# Nanobody variants against Chlamydia trachomatis ribosomal protein uL14

The nanobody covered a patch of β-strands and adjoining loops on large ribosomal subunit protein uL14 from Chlamydia trachomatis serovar D. Phenylalanine and valine side chains lay exposed there, bordered by lysines and arginines.

Target sequence: MIQQESQLKVADNTGAKKVKCFKVLGGSRRRYATVGDVIVCSVRDVEPDSSVKKGDVVKAVIVRTRNDIHRKDGSTLRFDTNSCVIIDDKGNPKGTRIFGPIAREIRDRGFVKISSLAPEVI

Starting nanobody: EVQLVESGGGLVQPGGSLTLSCAASGFPFSLLIMAWYRQAPGKKRELVAFIGRRGQAHYMDSVKGRFTISRDNAKNSVYLQMNSLRAEDTAVYYCAADSNDEDKLSWGQGTLVTVSS

Backbone model:
């Protein structure tokens, strides 16, 4: 389960590589997050020469999780990583590319631009 | 090893104000991400506010607009200005630091804030 202190891979081209979750958004007493939820994080690791720096505070949306995603048709989806995409305050991606597949639930949560940038929506 | 010492807790009436301080040592302060957590009796410790290396702050919803986190790198200190205090703000407040070099936060001993008539 993704929660405070969970680390996630960054699945975009912002230059951030890893983030650490400090807060799950979306209501008081929310502890756990899954795909489509927004988290507030610190940047743990970056590519060389990244404009995003270690220790920056960013918002991100979870696009892949190792936890089960239960769907209405009875199927279950699960990824091998916990991954996120860095967003601005309006929910738009800060990067221009998204790497790897993302969960369809991202579109349902209103992240249309993120869905359009992903190579695969599953 | 990061060492954190909180101060400024006390008894205050509803609607009142307090300023909490936390002095850090044992690590370059400008490289720390600093946070305030609180734990009310019988509750889990919860994040109140945190502030990044470059001064970006984030707050839990219930304190937004009432609390202000700030840092003074010259004094190796982080502050929590708490205004318009309510009874539900009663808790032990903990300073925490993330060095980015370790998986776990460093914690202070806590300072008690009681909001009561």
């Amino acid at each position: 389960m993704i929660q405070q202190e969970s680390q996630l891979k960054v699945a975009d081209n912002t230059g951030a590589k890893k983030v650490k979750c400090f807060k799950v958004l979306g209501g008081s007493r929310r502890r756990y997050a899954t795909v489509g939820d927004v988290i507030v994080c610190s940047v743990r690791d970056v590519e060389p020469d990244s404009s995003v720096k270690k220790g920056d505070v960013v918002k991100a949306v979870i696009v892949r999780t190792r936890n089960d995603i239960h769907r209405k048709d009875g199927s279950t989806l699960r990824f091998d990583t916990n991954s996120c995409v860095i967003i601005d305050d309006k929910g738009n991606p800060k990067g221009t590319r998204i790497f790897g597949p993302i969960a369809r639930e991202i579109r349902d949560r209103g992240f249309v631009k993120i869905s359009s940038l992903a190579p695969e929506v599953i | 090893e990061v060492q954190l010492v909180e101060s400024g807790g006390g008894l205050v009436q509803p609607g009142g104000s307090l300023t909490l301080s936390c002095a850090a040592s044992g690590f370059p302060f400008s490289l720390l991400i600093m946070a305030w957590y609180r734990q009310a009796p019988g509750k889990k410790r919860e994040l109140v506010a945190f502030i990044g290396r470059r001064g970006q702050a984030h707050y839990m919803d219930s304190v937004k607009g009432r609390f202000t986190i700030s840092r003074d790198n010259a004094k190796n200190s982080v502050y929590l200005q708490m205004n318009s205090l309510r009874a539900e703000d009663t808790a032990v407040y903990y300073c925490a630091a993330d060095s980015n070099d370790e998986d776990k936060l460093s914690w202070g001993q806590g300072t008690l804030v009681t909001v009561s008539s």

Numbering is sequential along each chain and follows no antibody scheme. All structures and changes in binding described here were predicted, not measured. Each mutant was built on and compared with the best design so far, called the parent.

## N100D

N100D, in CDR3, was predicted to impair binding slightly and was not kept. The asparagine had hydrogen-bonded to both the backbone and side chain of target R44. Aspartate traded those bonds for salt bridges with target R44 and K54, and binder E102 lost its backbone hydrogen bond to R44. The new charge pairing apparently did not quite repay those losses.

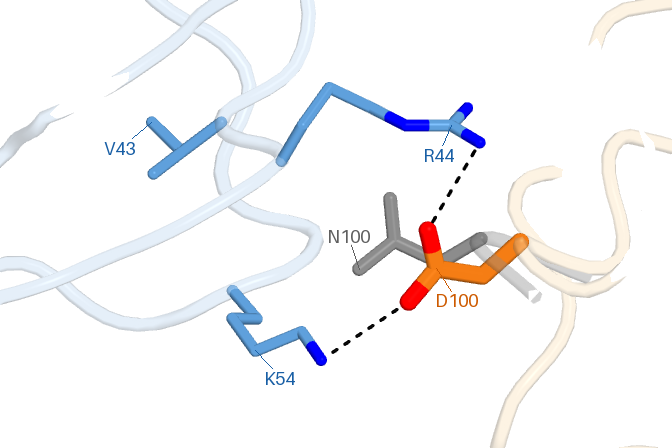
N100D near target V43, R44 and K54, with the old side chain gray, the new one orange and target residues blue. Each close-up shows one of several predicted models, with close polar atoms joined by dashes; the discussion ignores those that don't recur across predictions.

## Q56N+N100V

With Q56N+N100V, in CDR2 and CDR3, predicted affinity rose, and this mutant became the parent. The shorter N56 kept the hydrogen bond to the backbone of target V57 but no longer rested against that residue. V100 retained a backbone hydrogen bond to target R44 and lay against both R44 and K54, while binder D101 gained a salt bridge to that lysine. Valine may suit the aliphatic stems of these basic residues, although neither mutation was tested alone.

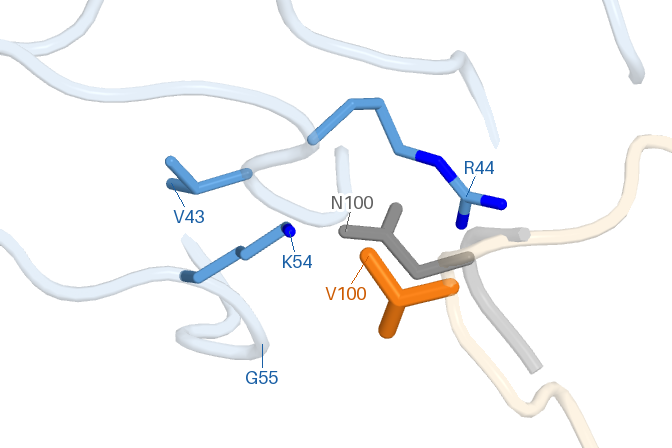
N100V beside target V43, R44, K54 and G55.

## I33V+R53K

I33V+R53K, in CDR1 and CDR2, was predicted to be severely damaging, and the parent stood. I33 had touched target F22 and G55, while binder R53 had lain along target K54 and G55, hydrogen-bonding to their backbones. The mutant could not be placed reliably on the target, so its contacts offered no explanation.

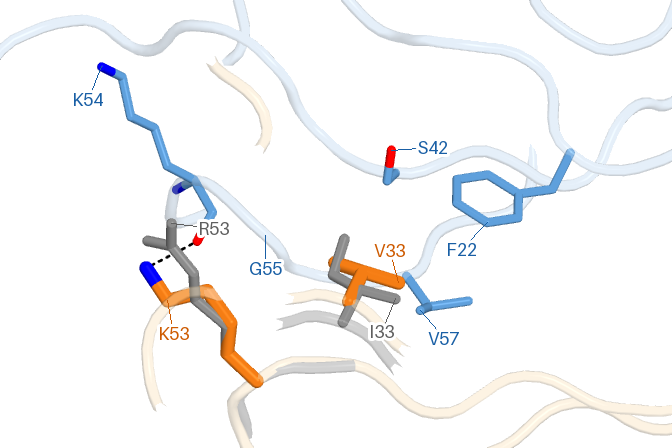
I33V+R53K with target F22, S42, K54, G55 and V57.

## I33V+V100S

The predicted effect of I33V+V100S was negative, and the pair was dropped. V33 still reached target F22 and G55, and added V57. S100 stayed against target R44 but lost the backbone hydrogen bond to it and the contact with target K54. The salt bridge from binder D101 also disappeared, as did the backbone bond between binder R53 and target G55. Either mutation could have loosened the hold on this loop.

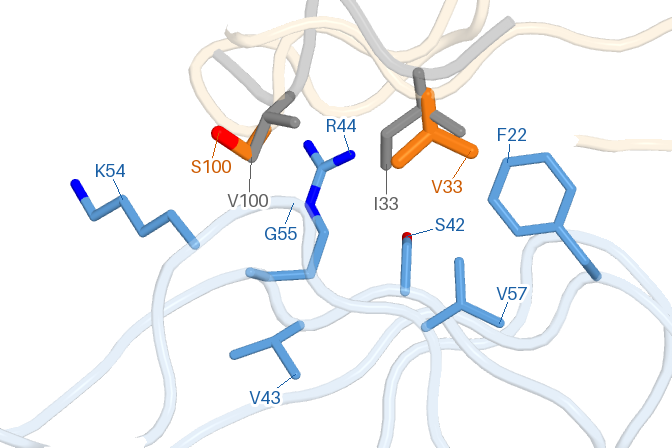
I33V+V100S with target F22, R44, K54, G55 and V57.

## I33V

I33V alone was predicted to impair binding and was set aside. Valine touched target F22 and G55 just as isoleucine had, but binder R54 lost contact with target K53, and V100 with target R44, while other contacts formed elsewhere. The missing methyl group may have subtly altered how the nanobody sat. This loss was smaller than that of I33V+R53K, suggesting that R53K had added harm of its own.

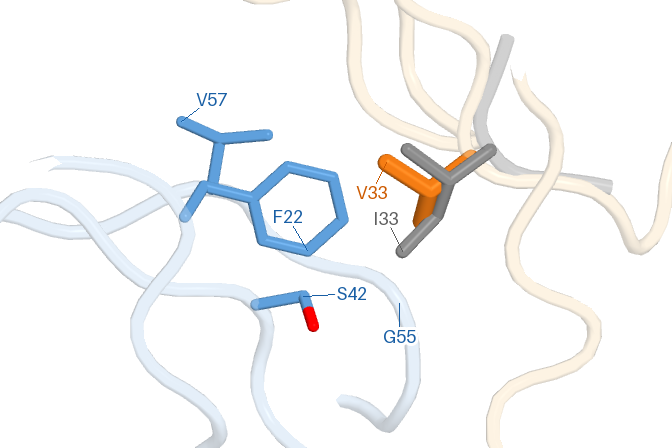
I33V near target F22, S42, G55 and V57.

## D103W

Predicted affinity fell with D103W in CDR3, so the aspartate stayed. It had hydrogen-bonded to target Q7. Tryptophan instead spread across target Q7, K20 and R44 and made a backbone hydrogen bond to K20, while binder I33 lost touch with target F22. A bulky neutral ring probably suited this basic edge less well than a carboxylate.

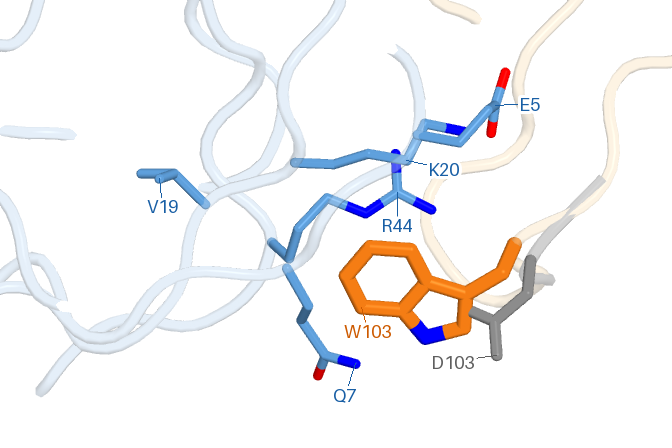
D103W among target E5, Q7, K20 and R44.

## H58I

H58I, in CDR2, was predicted to improve binding and was carried forward. Histidine had touched only target V40, whereas isoleucine nestled against V40, V57, V58 and K59. Binder F50 also reached target S42, and binder L105 met target F22 as I33 left it. A branched hydrocarbon side chain plausibly matched these valine-rich strands better than the polar imidazole.

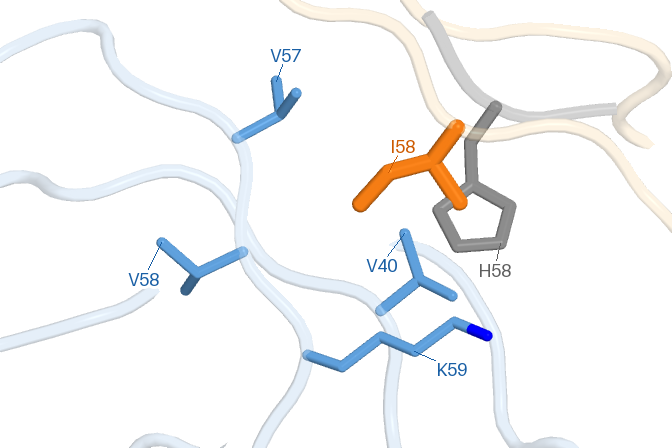
H58I with target V40, V57, V58 and K59.

## L105F

L105F, in CDR3, was predicted to be advantageous and joined the parent. Both side chains contacted target F22, but phenylalanine could offer a broader, aromatic surface to that ring. Binder D103 also gained a salt bridge with target R44, and binder K44 no longer sat near the similarly charged target R31. Together these changes may have outweighed the loss of a backbone hydrogen bond from binder E102.

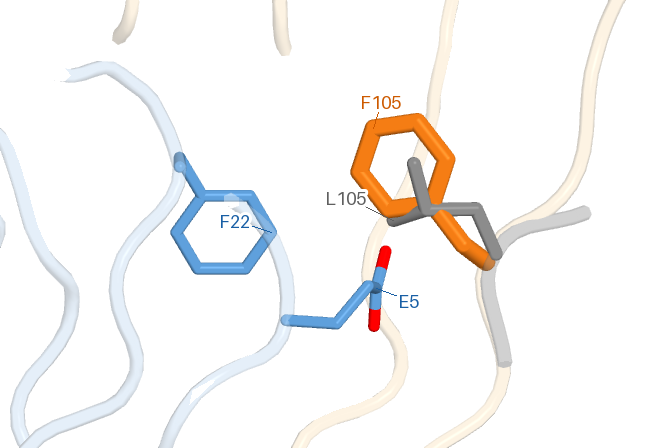
L105F beside target E5 and F22.

## D103E

D103E was predicted to be tolerated, with no clear gain, so the parent was unchanged. Glutamate preserved the salt bridges to target K20 and R44 and added a hydrogen bond to target Q7. With such flexible partners, charge seemed to matter more than side-chain length.

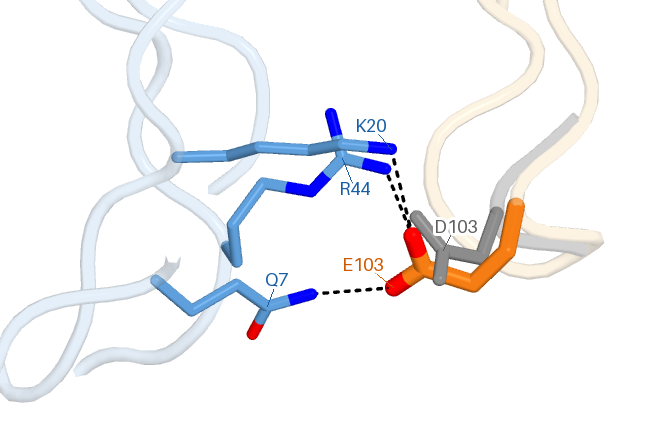
D103E with target Q7, K20 and R44.

## N56I

N56I left predicted affinity about the same and was not adopted. Isoleucine gave up the hydrogen bond to the backbone of target V57 and only grazed target D56 and V57. That bond was probably worth little on balance.

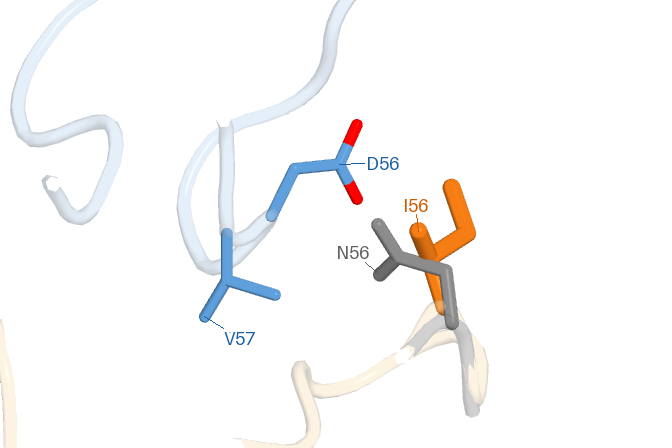
N56I next to target D56 and V57.

## V100D

With V100D, predicted affinity fell sharply, and valine was retained. Aspartate replaced the close fit against target R44 and K54 with salt bridges to target K20 and R44, and the whole nanobody shifted. Binder F50 lost target V57, I58 lost target V40, and I33 moved off target G55. The charge may have drawn CDR3 toward a new partner at the expense of the hydrophobic patch.

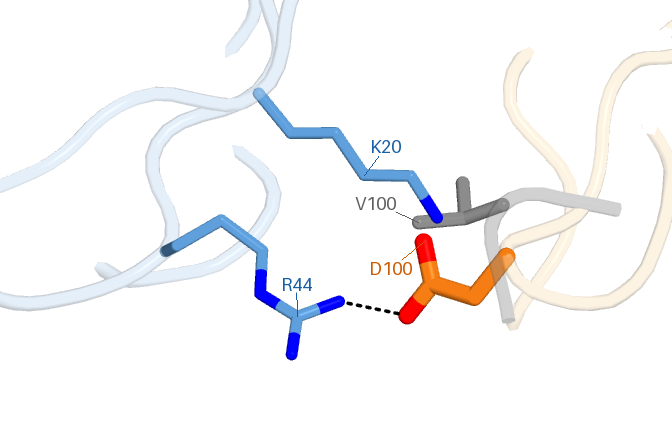
V100D near target K20 and R44, with the parent superimposed on the new pose.

## I58F

I58F was predicted to be damaging and went no further. The ring touched target L25 and V40 but abandoned V57, V58 and K59. Binder F50 also lost target V57, and binder M60 lost target L25. Hydrophobicity alone was apparently insufficient here, with the smaller, branched isoleucine fitting the strands better.

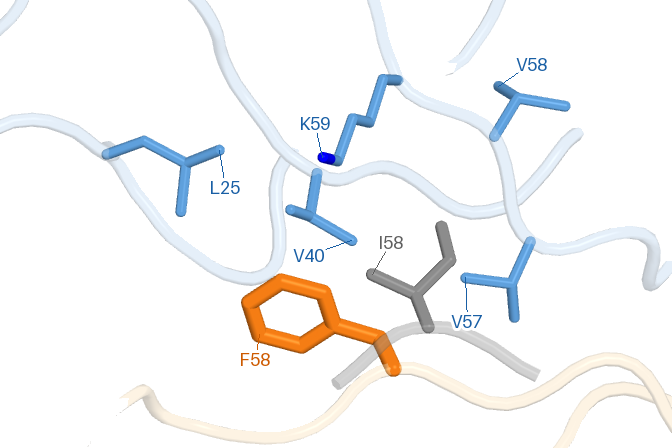
I58F with target L25, V40, V57, V58 and K59.

## G52S+D103E

The predicted effect of G52S+D103E was strongly negative, and neither mutation was kept. In CDR2, G52 had only brushed target G55 and V57. Serine pressed against target D56 and V57, while binder F50 and N56 lost their contacts with V57. E103 made the same contacts as in the tolerated single mutant, which pointed to serine as the cause, probably through crowding.

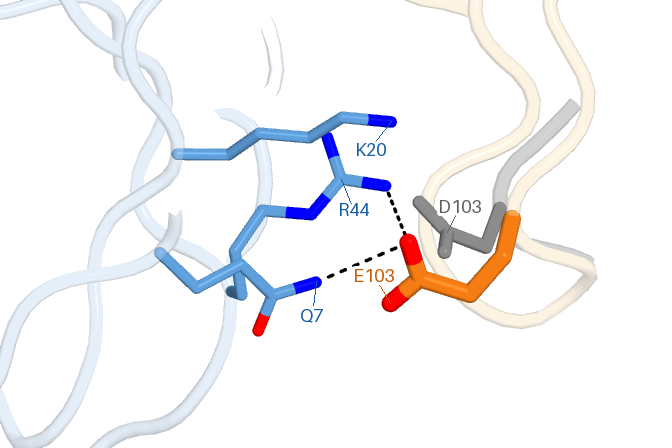
D103E in the double mutant, beside target Q7, K20 and R44.

## D98Q+V100Q

D98Q+V100Q, both in CDR3, was predicted to impair binding greatly and was discarded. Q98 still touched target F22, but a hydrogen bond replaced the salt bridge to target R44. Q100 hydrogen-bonded to that arginine and touched target K54, yet no longer lay against R44. Binder D101 and D103 also lost their respective salt bridges to K54 and R44. Weaker charge pairing was a likely cause, though the mutations' shares could not be separated.

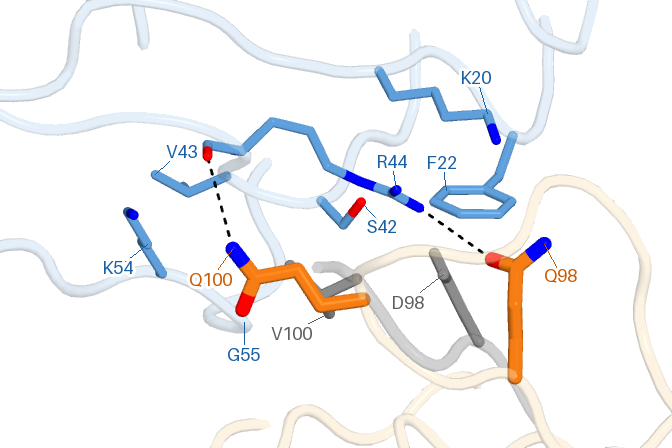
D98Q+V100Q among target K20, F22, R44 and K54.

## F50Y+V100E

Predicted affinity fell steeply with F50Y+V100E, leaving the parent in place. In CDR2, tyrosine kept the phenylalanine's contacts with target F22, V40 and V57 but lost S42. E100 gave up target R44 and formed a salt bridge with target K54, which binder D101 lost. Binder D103 also lost its bridge to target K20. The result resembled V100D, but the added hydroxyl at position 50 may have contributed too.

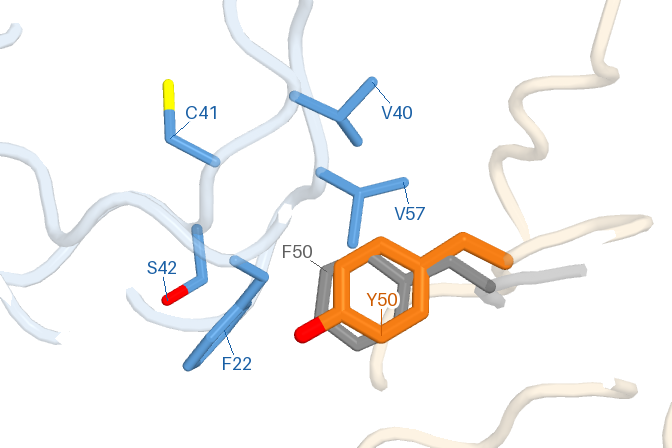
F50Y with target F22, V40, C41, S42 and V57.

## The final design and what the target favors

The best design carried Q56N+H58I+N100V+L105F. Its interface was modelled with confidence, and it was predicted to bind far better than the starting nanobody.

Final sequence: EVQLVESGGGLVQPGGSLTLSCAASGFPFSLLIMAWYRQAPGKKRELVAFIGRRGNAIYMDSVKGRFTISRDNAKNSVYLQMNSLRAEDTAVYYCAADSVDEDKFSWGQGTLVTVSS

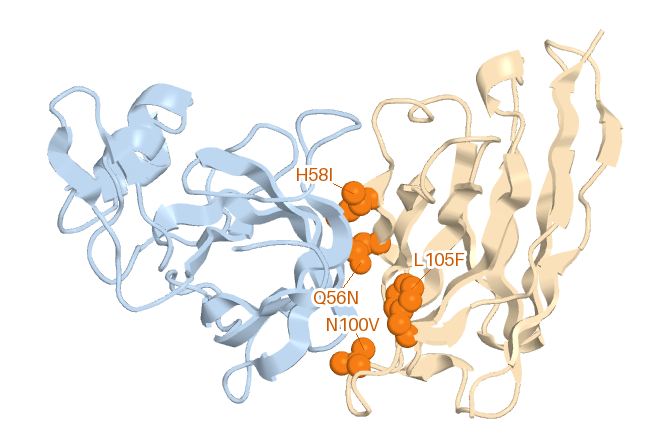
The final complex, with the target pale blue, the binder pale orange and side chains that differ from the start as orange spheres.

On the target's strands, the predictions favored well-fitted hydrophobic side chains: isoleucine at binder position 58 against target V40 and V57, and phenylalanine at 105 against target F22, with F50 touching both areas. Near target G55, they favored isoleucine over valine at binder position 33 and, judging from double mutants, glycine at 52 and arginine at 53. Position 56 was more permissive.

Along the basic border, they favored carboxylates at binder positions 98, 101 and 103 facing target R44, K54 and K20, with either aspartate or glutamate at 103. Among these acids, position 100 did best as a valine lying against target R44 and K54. The predictions argued against another acid at 100, bulky rings at 58 or 103, and probably added bulk at 52.